# Fitting a helical minibinder to a radical SAM protein

A phenylalanine juts from a helix of the target, with acidic residues about a turn away on either side. The target is a radical SAM core domain-containing protein from Desulfovibrionaceae, possibly just one domain of it.

Target sequence: MKAVRCQPQMGKEALLGLLSVKSEGERAFVFDAAREARRRAFGNKVFLYGFLYLSTHCRNDCAFCQYRRSNSALERYRKPLEEMLEAAGRLAADGVHLLDLTLGEDPYYVEPAGFHRLLELVAALKEASGLPIMVSPGVLSAEQLVRLREAGADWYACYQETHNRDLFTRLRLEQDYDRRKRTRLEAAGCGLLAEDGLLTGIGESAEDLADSILDMAREPLNQVRAMSYVPHESTFPSTAGDTLEERRAHELLAIAAMRLVMEDRLIPASLDVDGLEGLAMRLKAGANVVTSIVPSGCGLAGVASKDLDIENQRRSVSAVVRQLGELGLEPALPGEYRAWVEQRRRGEER

Starting minibinder, 87 residues: MSERQREVQRLLLDLIEVVRENDEISKEVSESPVRVLQVMLLFVERGFSEEEFEFKKKKLKKFMSDVLKDVHRELYEKIMRRLNNFR

Co-folded model of the target and the binder:
Amino acid sequence: MKAVRCQPQMGKEALLGLLSVKSEGERAFVFDAAREARRRAFGNKVFLYGFLYLSTHCRNDCAFCQYRRSNSALERYRKPLEEMLEAAGRLAADGVHLLDLTLGEDPYYVEPAGFHRLLELVAALKEASGLPIMVSPGVLSAEQLVRLREAGADWYACYQETHNRDLFTRLRLEQDYDRRKRTRLEAAGCGLLAEDGLLTGIGESAEDLADSILDMAREPLNQVRAMSYVPHESTFPSTAGDTLEERRAHELLAIAAMRLVMEDRLIPASLDVDGLEGLAMRLKAGANVVTSIVPSGCGLAGVASKDLDIENQRRSVSAVVRQLGELGLEPALPGEYRAWVEQRRRGEER
Amino acid sequence: MSERQREVQRLLLDLIEVVRENDEISKEVSESPVRVLQVMLLFVERGFSEEEFEFKKKKLKKFMSDVLKDVHRELYEKIMRRLNNFR
Repeated sequence: MKAVRCQPQMGKEALLGLLSVKSEGERAFVFDAAREARRRAFGNKVFLYGFLYLSTHCRNDCAFCQYRRSNSALERYRKPLEEMLEAAGRLAADGVHLLDLTLGEDPYYVEPAGFHRLLELVAALKEASGLPIMVSPGVLSAEQLVRLREAGADWYACYQETHNRDLFTRLRLEQDYDRRKRTRLEAAGCGLLAEDGLLTGIGESAEDLADSILDMAREPLNQVRAMSYVPHESTFPSTAGDTLEERRAHELLAIAAMRLVMEDRLIPASLDVDGLEGLAMRLKAGANVVTSIVPSGCGLAGVASKDLDIENQRRSVSAVVRQLGELGLEPALPGEYRAWVEQRRRGEER
Repeated sequence: MSERQREVQRLLLDLIEVVRENDEISKEVSESPVRVLQVMLLFVERGFSEEEFEFKKKKLKKFMSDVLKDVHRELYEKIMRRLNNFR
């Protein structure tokens, strides 16, 4: 008897307790434990992800997203291949470990008639950069996922945001909970590494958040993230707390919880919410991947906040590396990331 | 799970029971030590070196002192006795 029947029950109670801590002493203990867990799995090494936002067009009307189709106030773009290749080249030269190709669920790219456009772009980025590629295009069919892998993608990201079915239905309007969840399973089944993510402050209870994290632990995910919901004029107020500090503490506890429950998974510290100023607190909570690194001067939009365009120069590789050093961390070697990716795609652990 | 991991797990579960069975402090106060002990349980389940455990045990002792020593001395001392006697 492996105590699995007791461990899941005890694990949820412990996880719920962890997500509910408020005192400085409790938080210090939690974050210390999360950092030790990261050190056991990754030492002092951190991976750096360059970010490319291909298209801000989206057919979905998610209640939490500034790019929801019903938000007519935003100027939308599709970046031409030449601009994407230039940005990719600069990121590669700067030393990122991966290119994250993100887009809204844009019919131009994801409908069957246009899907070849996305595949050609992935192949071009792979050829030009020589880097692992992550693609975040929205829900794809199993056939599309196979073709995406064959075009050179290494990762598929498709975030549930919450694993509470009722909350999902209220927020991801006209979308299918099970279909979205299944697409990550199908991606893993065809040899892509899979990422899921949660938003905090979107109406979830602490129990909902705990259930989501435990459900993610049972999925074939290689990267798991938590990010604070950032309200916009076209969306709703955050429910994670009355102050910015409270809302961020909630996110940081989710990051630590993910690290403790899923010790060997990759966990991002995204620059998209708080820029470079928010990097240290997320790393101290147990994250080990810096995401949303952009080249300066490329005019790329952020996913969570449009204000990040003004500060793109502060999201450089050099600025990130300096801050890592202050924390006793360092970027992994390119070979280390590639080895990790190859091991996980073969189903072996390093 | 190794025998050593099971021994540490039993210690932590025993401490949780000791805290929860105490009815002389408010539930709000007693749940803070319980939450920290439960975090320790999560940490232990993945394995640990003796150096890692000793470091975490030291931090746990500091936390218990900060939270309980001046609030409920008898409970604090009962917890510390178990932690100090555990090899």

That phenylalanine, target F29, meets V36 and V39 of the binder's helix 2 and K59 of its helix 3. All structures and binding changes here are computed predictions, not experimental observations. Each variant is built on the running best and compared with it. Residues belong to the binder unless marked as the target's.

## Variant 1

Problem: What does E45→D/R46→Y/K59→L do to the starting design?

Solution: The modelled interaction gets weaker. K59 lay against target F29 and formed a salt bridge with target D32, a pairing leucine cannot make. That loss may matter, but the variant has no reliable pose, and the edits at the end of helix 2 could contribute.

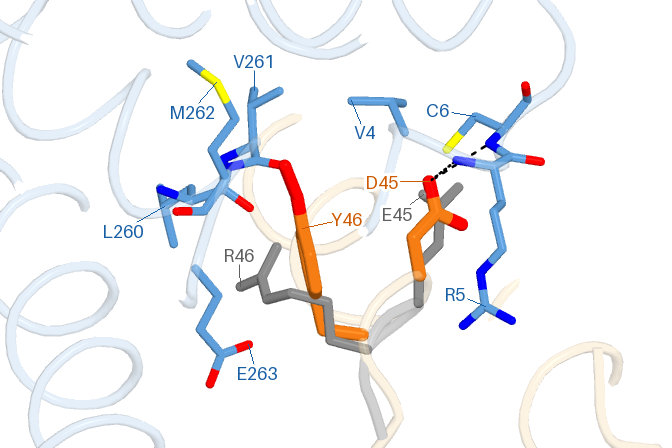
R46→Y and E45→D near target R5, V261 and E263, with old side chains gray, new ones orange and target residues blue. Here and below, any dashes link polar atoms that lie close in one sampled model; a bond that most other predictions lack is treated as absent in the text.

## Variant 2

Problem: How does M40→W/L60→M, in helices 2 and 3, fare?

Solution: It comes out behind in the prediction. Both original residues only grazed target F29. Tryptophan may be too bulky here, but such light contacts do not explain the result.

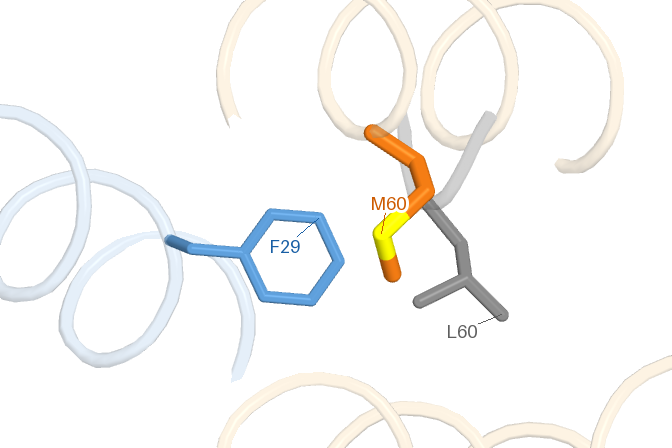
L60→M beside target F29.

## Variant 3

Problem: What follows from R35→Q/L42→W, both in helix 2?

Solution: The pair is predicted to be damaging. R35 rested on target G17 and V21 and paired with target E26, while L42 touched target A14. The new contacts are uncertain, but glutamine lacks the charge and tryptophan may crowd the target helix.

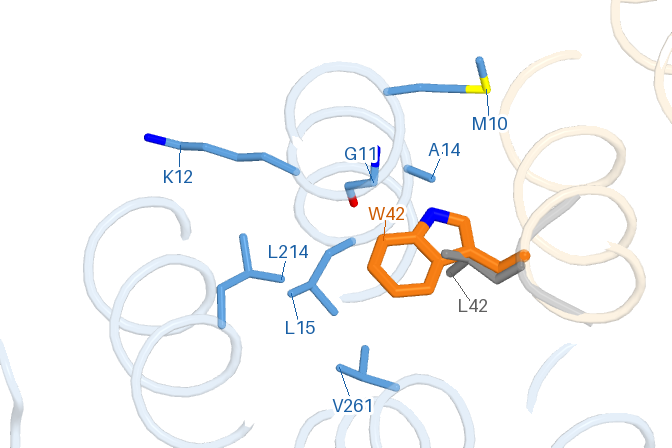
L42→W, overlaid on the earlier pose, near target M10, A14 and L15.

## Variant 4

Problem: Where does G47→Y/F48→Y/F63→N land?

Solution: Behind the running best, in the prediction. In the loop, G47 made a backbone hydrogen bond with target R40, which F48 only brushed. F63 covered target G25 and E26. Replacing flexible glycine may distort the loop, and asparagine offers less packing surface than a ring.

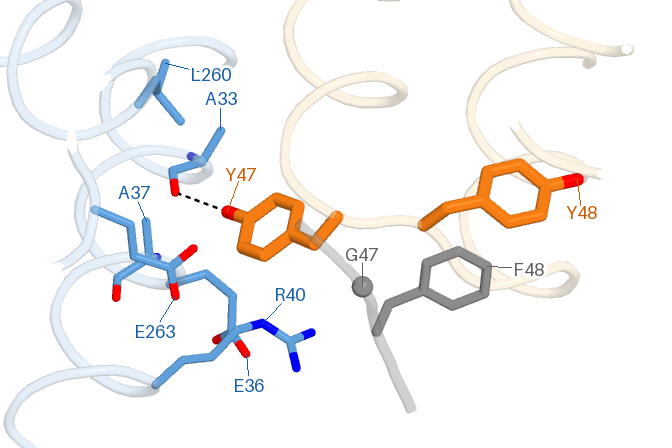
G47→Y and F48→Y near target E36, R40 and L260.

## Variant 5

Problem: Does R20→H/E45→N help or hurt?

Solution: Predicted binding weakens. R20 reached from helix 1 to form a salt bridge with target E13, whereas E45 had no stable partner. Histidine is shorter and mostly neutral, so losing that bridge is a plausible cause.

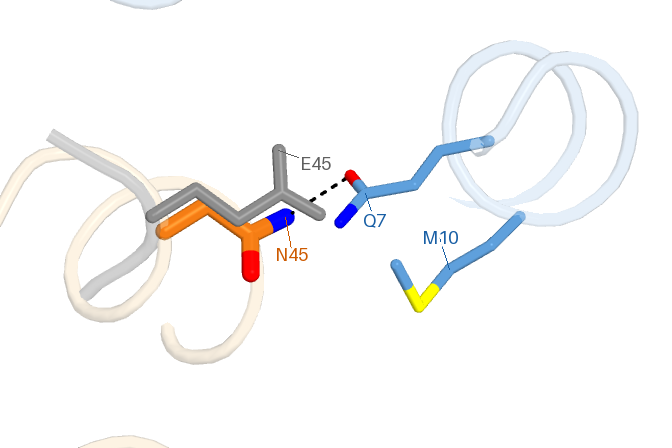
E45→N near target Q7 and M10.

## Variant 6

Problem: What is the effect of S32→A/R35→D/K56→R?

Solution: It is predicted to be damaging. S32 and R35 both made polar contacts with target E26, which aspartate would probably repel. K56 hydrogen-bonded to the backbone of target D32, and without a trustworthy pose we cannot tell whether arginine does too.

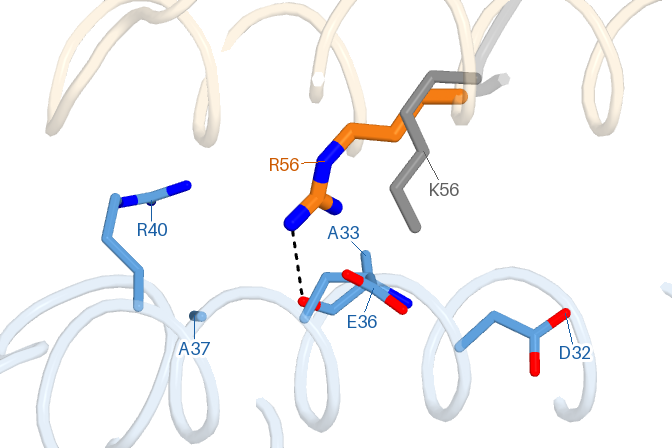
K56→R near target D32, E36 and R40.

## Variant 7

Problem: How does helix 2 take S32→A/L41→Q/E45→A?

Solution: The modelled interaction gets much stronger, and this becomes the running best. A32 trades serine's hydrogen bond with target E26 for packing against it. Positions 41 and 45 had no lasting contacts, but Q41 now lies against target M10 and A45 skims target R5 and C6.

Nearby, L42 gains target L18, and F43 gains target A33 and L260. The helix may be seating more snugly on this nonpolar surface, though no single edit can take the credit.

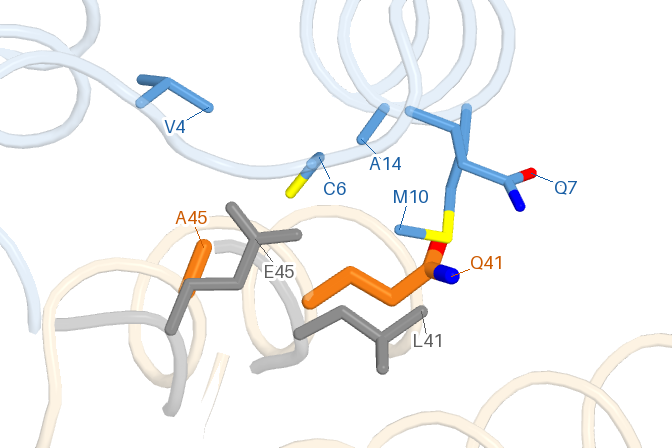
E45→A and L41→Q near target C6, Q7 and M10.

## Variant 8

Problem: With those edits carried forward, what does R35→K/F55→W do?

Solution: It falls far behind in the prediction. R35 spanned target G17, S20 and V21 while pairing with target E26. Lysine keeps the charge but lacks arginine's flat, branched tip, which may matter. F55 had no steady contact, yet tryptophan there could also be responsible.

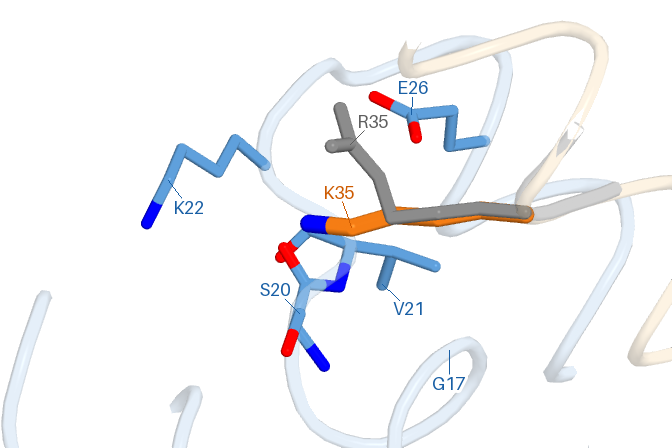
R35→K, overlaid on the earlier pose, near target S20, V21 and E26.

## Variant 9

Problem: What should we expect of V36→Q/Q38→N/E52→Y?

Solution: A much weaker modelled interaction. V36 sat against target E26 and F29, Q38 touched target A14, and E52 formed a salt bridge with target R40. Added polarity at 36, shorter reach at 38 and a neutral ring at 52 could each disturb the fit.

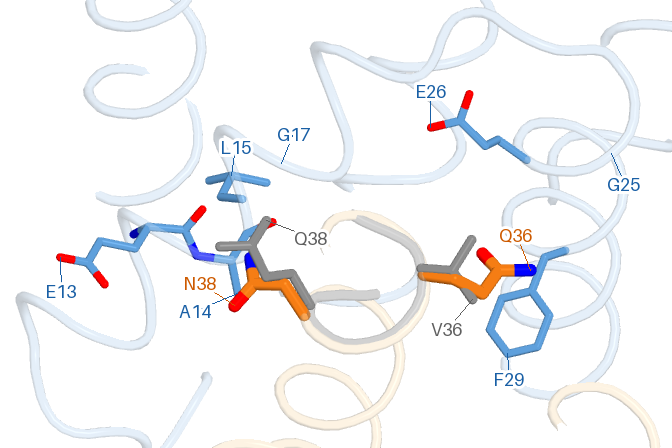
Q38→N and V36→Q, overlaid on the earlier pose, near target A14, E26 and F29.

## Variant 10

Problem: What about the neighboring edits R35→Y/V36→N?

Solution: They are predicted to be severely damaging. No dependable pose emerges, but tyrosine cannot keep the salt bridge to target E26, and polar asparagine probably suits the ring of target F29 less well than valine.

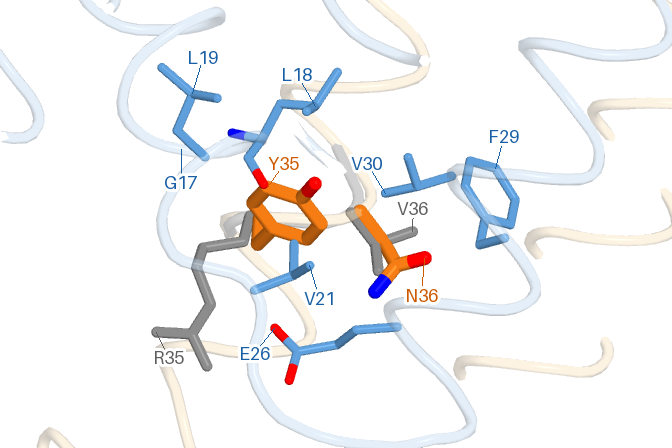
R35→Y and V36→N, overlaid on the earlier pose, near target V21, E26 and F29.

## Variant 11

Problem: How does A32→Y/V36→D/L42→V compare?

Solution: The modelled interaction gets far weaker. A32 and V36 both touched target E26, so the edits would bring bulk and a like charge beside it. Valine may also be too short to cover target A14, L15 and L18 as L42 did.

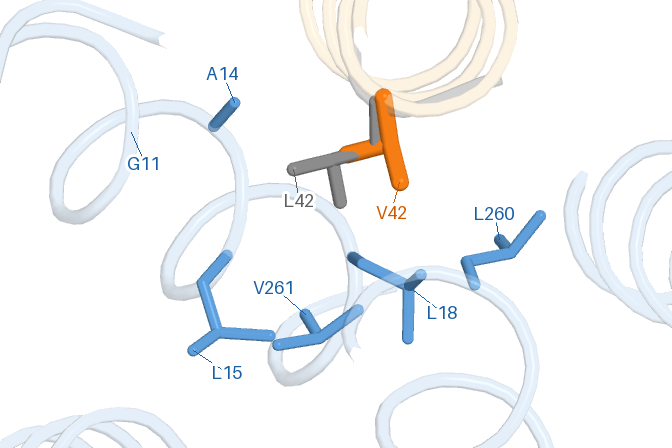
L42→V, overlaid on the earlier pose, near target A14, L15 and L18.

## Variant 12

Problem: Which way does R35→K/L42→F/F48→S move the design?

Solution: It ends up far behind in the prediction. Lysine again replaces the arginine facing target E26, and a rigid ring may fit poorly where leucine met target L15 and L18. F48 hardly reached the target but might support the binder's own loop. These possibilities cannot be separated.

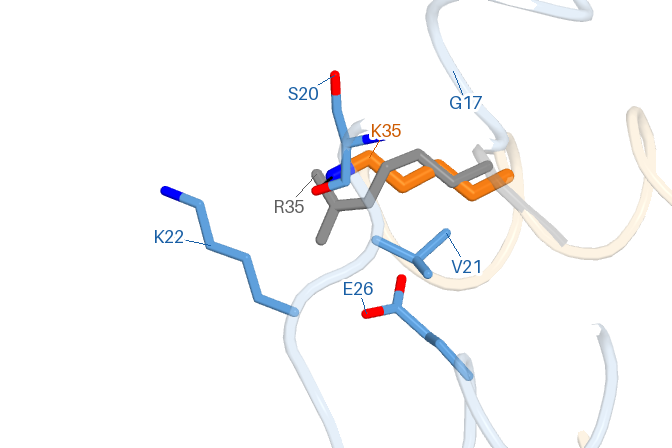
R35→K near target G17, V21 and E26.

## Variant 13

Problem: What comes of S2→T/R46→Q?

Solution: The pair is predicted to be highly advantageous, and both edits join the running best. Position 2 has no steady target contact before or after. In the loop, R46 leaned on target E263; Q46 keeps that contact and adds hydrogen bonds to the backbone of target L260 and V261.

Glutamine's amide suits the free carbonyls at a helix end, making it the likelier source of the gain, although it is not tested alone.

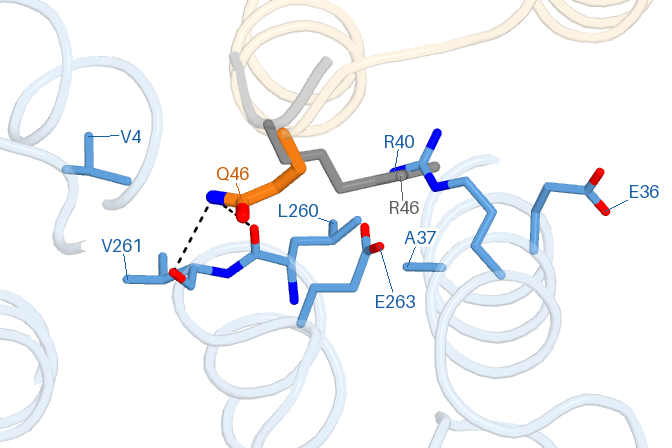
R46→Q near target L260, V261 and E263.

## Variant 14

Problem: What happens with L42→Q/F55→M/F63→L?

Solution: Modelled binding weakens sharply. Glutamine would put a polar group among L42's nonpolar partners, and leucine may cover target G25 and E26 less fully than F63. F55 only brushed target D32. With the pose uncertain, these remain inferences.

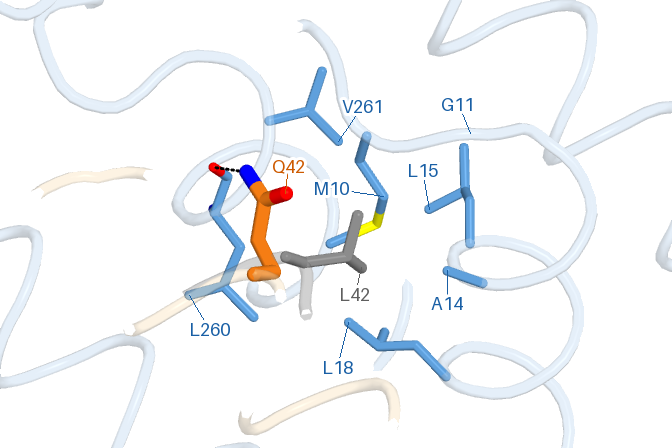
L42→Q near target A14, L15, L18 and L260.

## Variant 15

Problem: How does helix 3 respond to E52→R/F55→K?

Solution: The variant comes out ahead in the prediction, and both edits stay. E52 paired with target R40 but sat near the like charge of target E36. R52 pairs with target E263 instead, and K55 turns a marginal position into a salt bridge with target E36.

Meanwhile, K56 gains packing and a backbone hydrogen bond with target F29, and F43 loses touch with target R40. R52 and K55 lie near the positive target R40 and R39 respectively, but the gains apparently outweigh that repulsion.

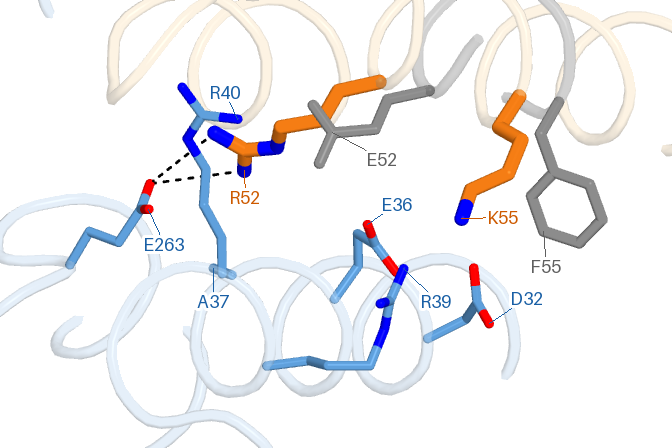
E52→R and F55→K near target E36, R39, R40 and E263.

## What this target wants

The best design overall is variant 15, which carries S2→T/S32→A/L41→Q/E45→A/R46→Q/E52→R/F55→K and is far ahead of the start in the prediction.

Final sequence: MTERQREVQRLLLDLIEVVRENDEISKEVSEAPVRVLQVMQLFVAQGFSEERFEKKKKKLKKFMSDVLKDVHRELYEKIMRRLNNFR

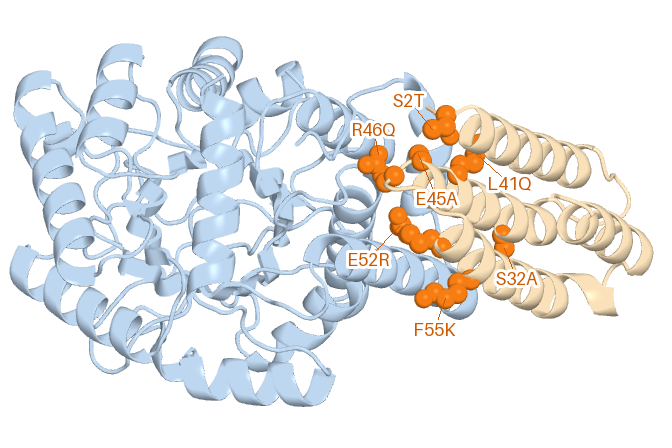
The final complex, with the target pale blue, the binder pale orange and side chains that differ from the start as orange spheres.

The predictions favor a nonpolar face on helix 2: V36 and V39 against target F29, L42 among target A14, L15 and L18, and F43 on target A33 and L260. At one edge, small A32 and aromatic F63 flank target E26.

Around this core, they favor positive side chains facing the target's acids: R20 for target E13, R35 for target E26, R52 for target E263, K55 for target E36, and K56 and K59 for target D32. In the loop, they favor Q46 and G47, hydrogen-bonding to target V261 and R40 respectively.

They disfavor replacing R35, even with lysine, making position 36 polar, changing the size or polarity of L42, and removing the ring of F63. Each of these cautions rests on variants with several edits, so none is established for one residue alone.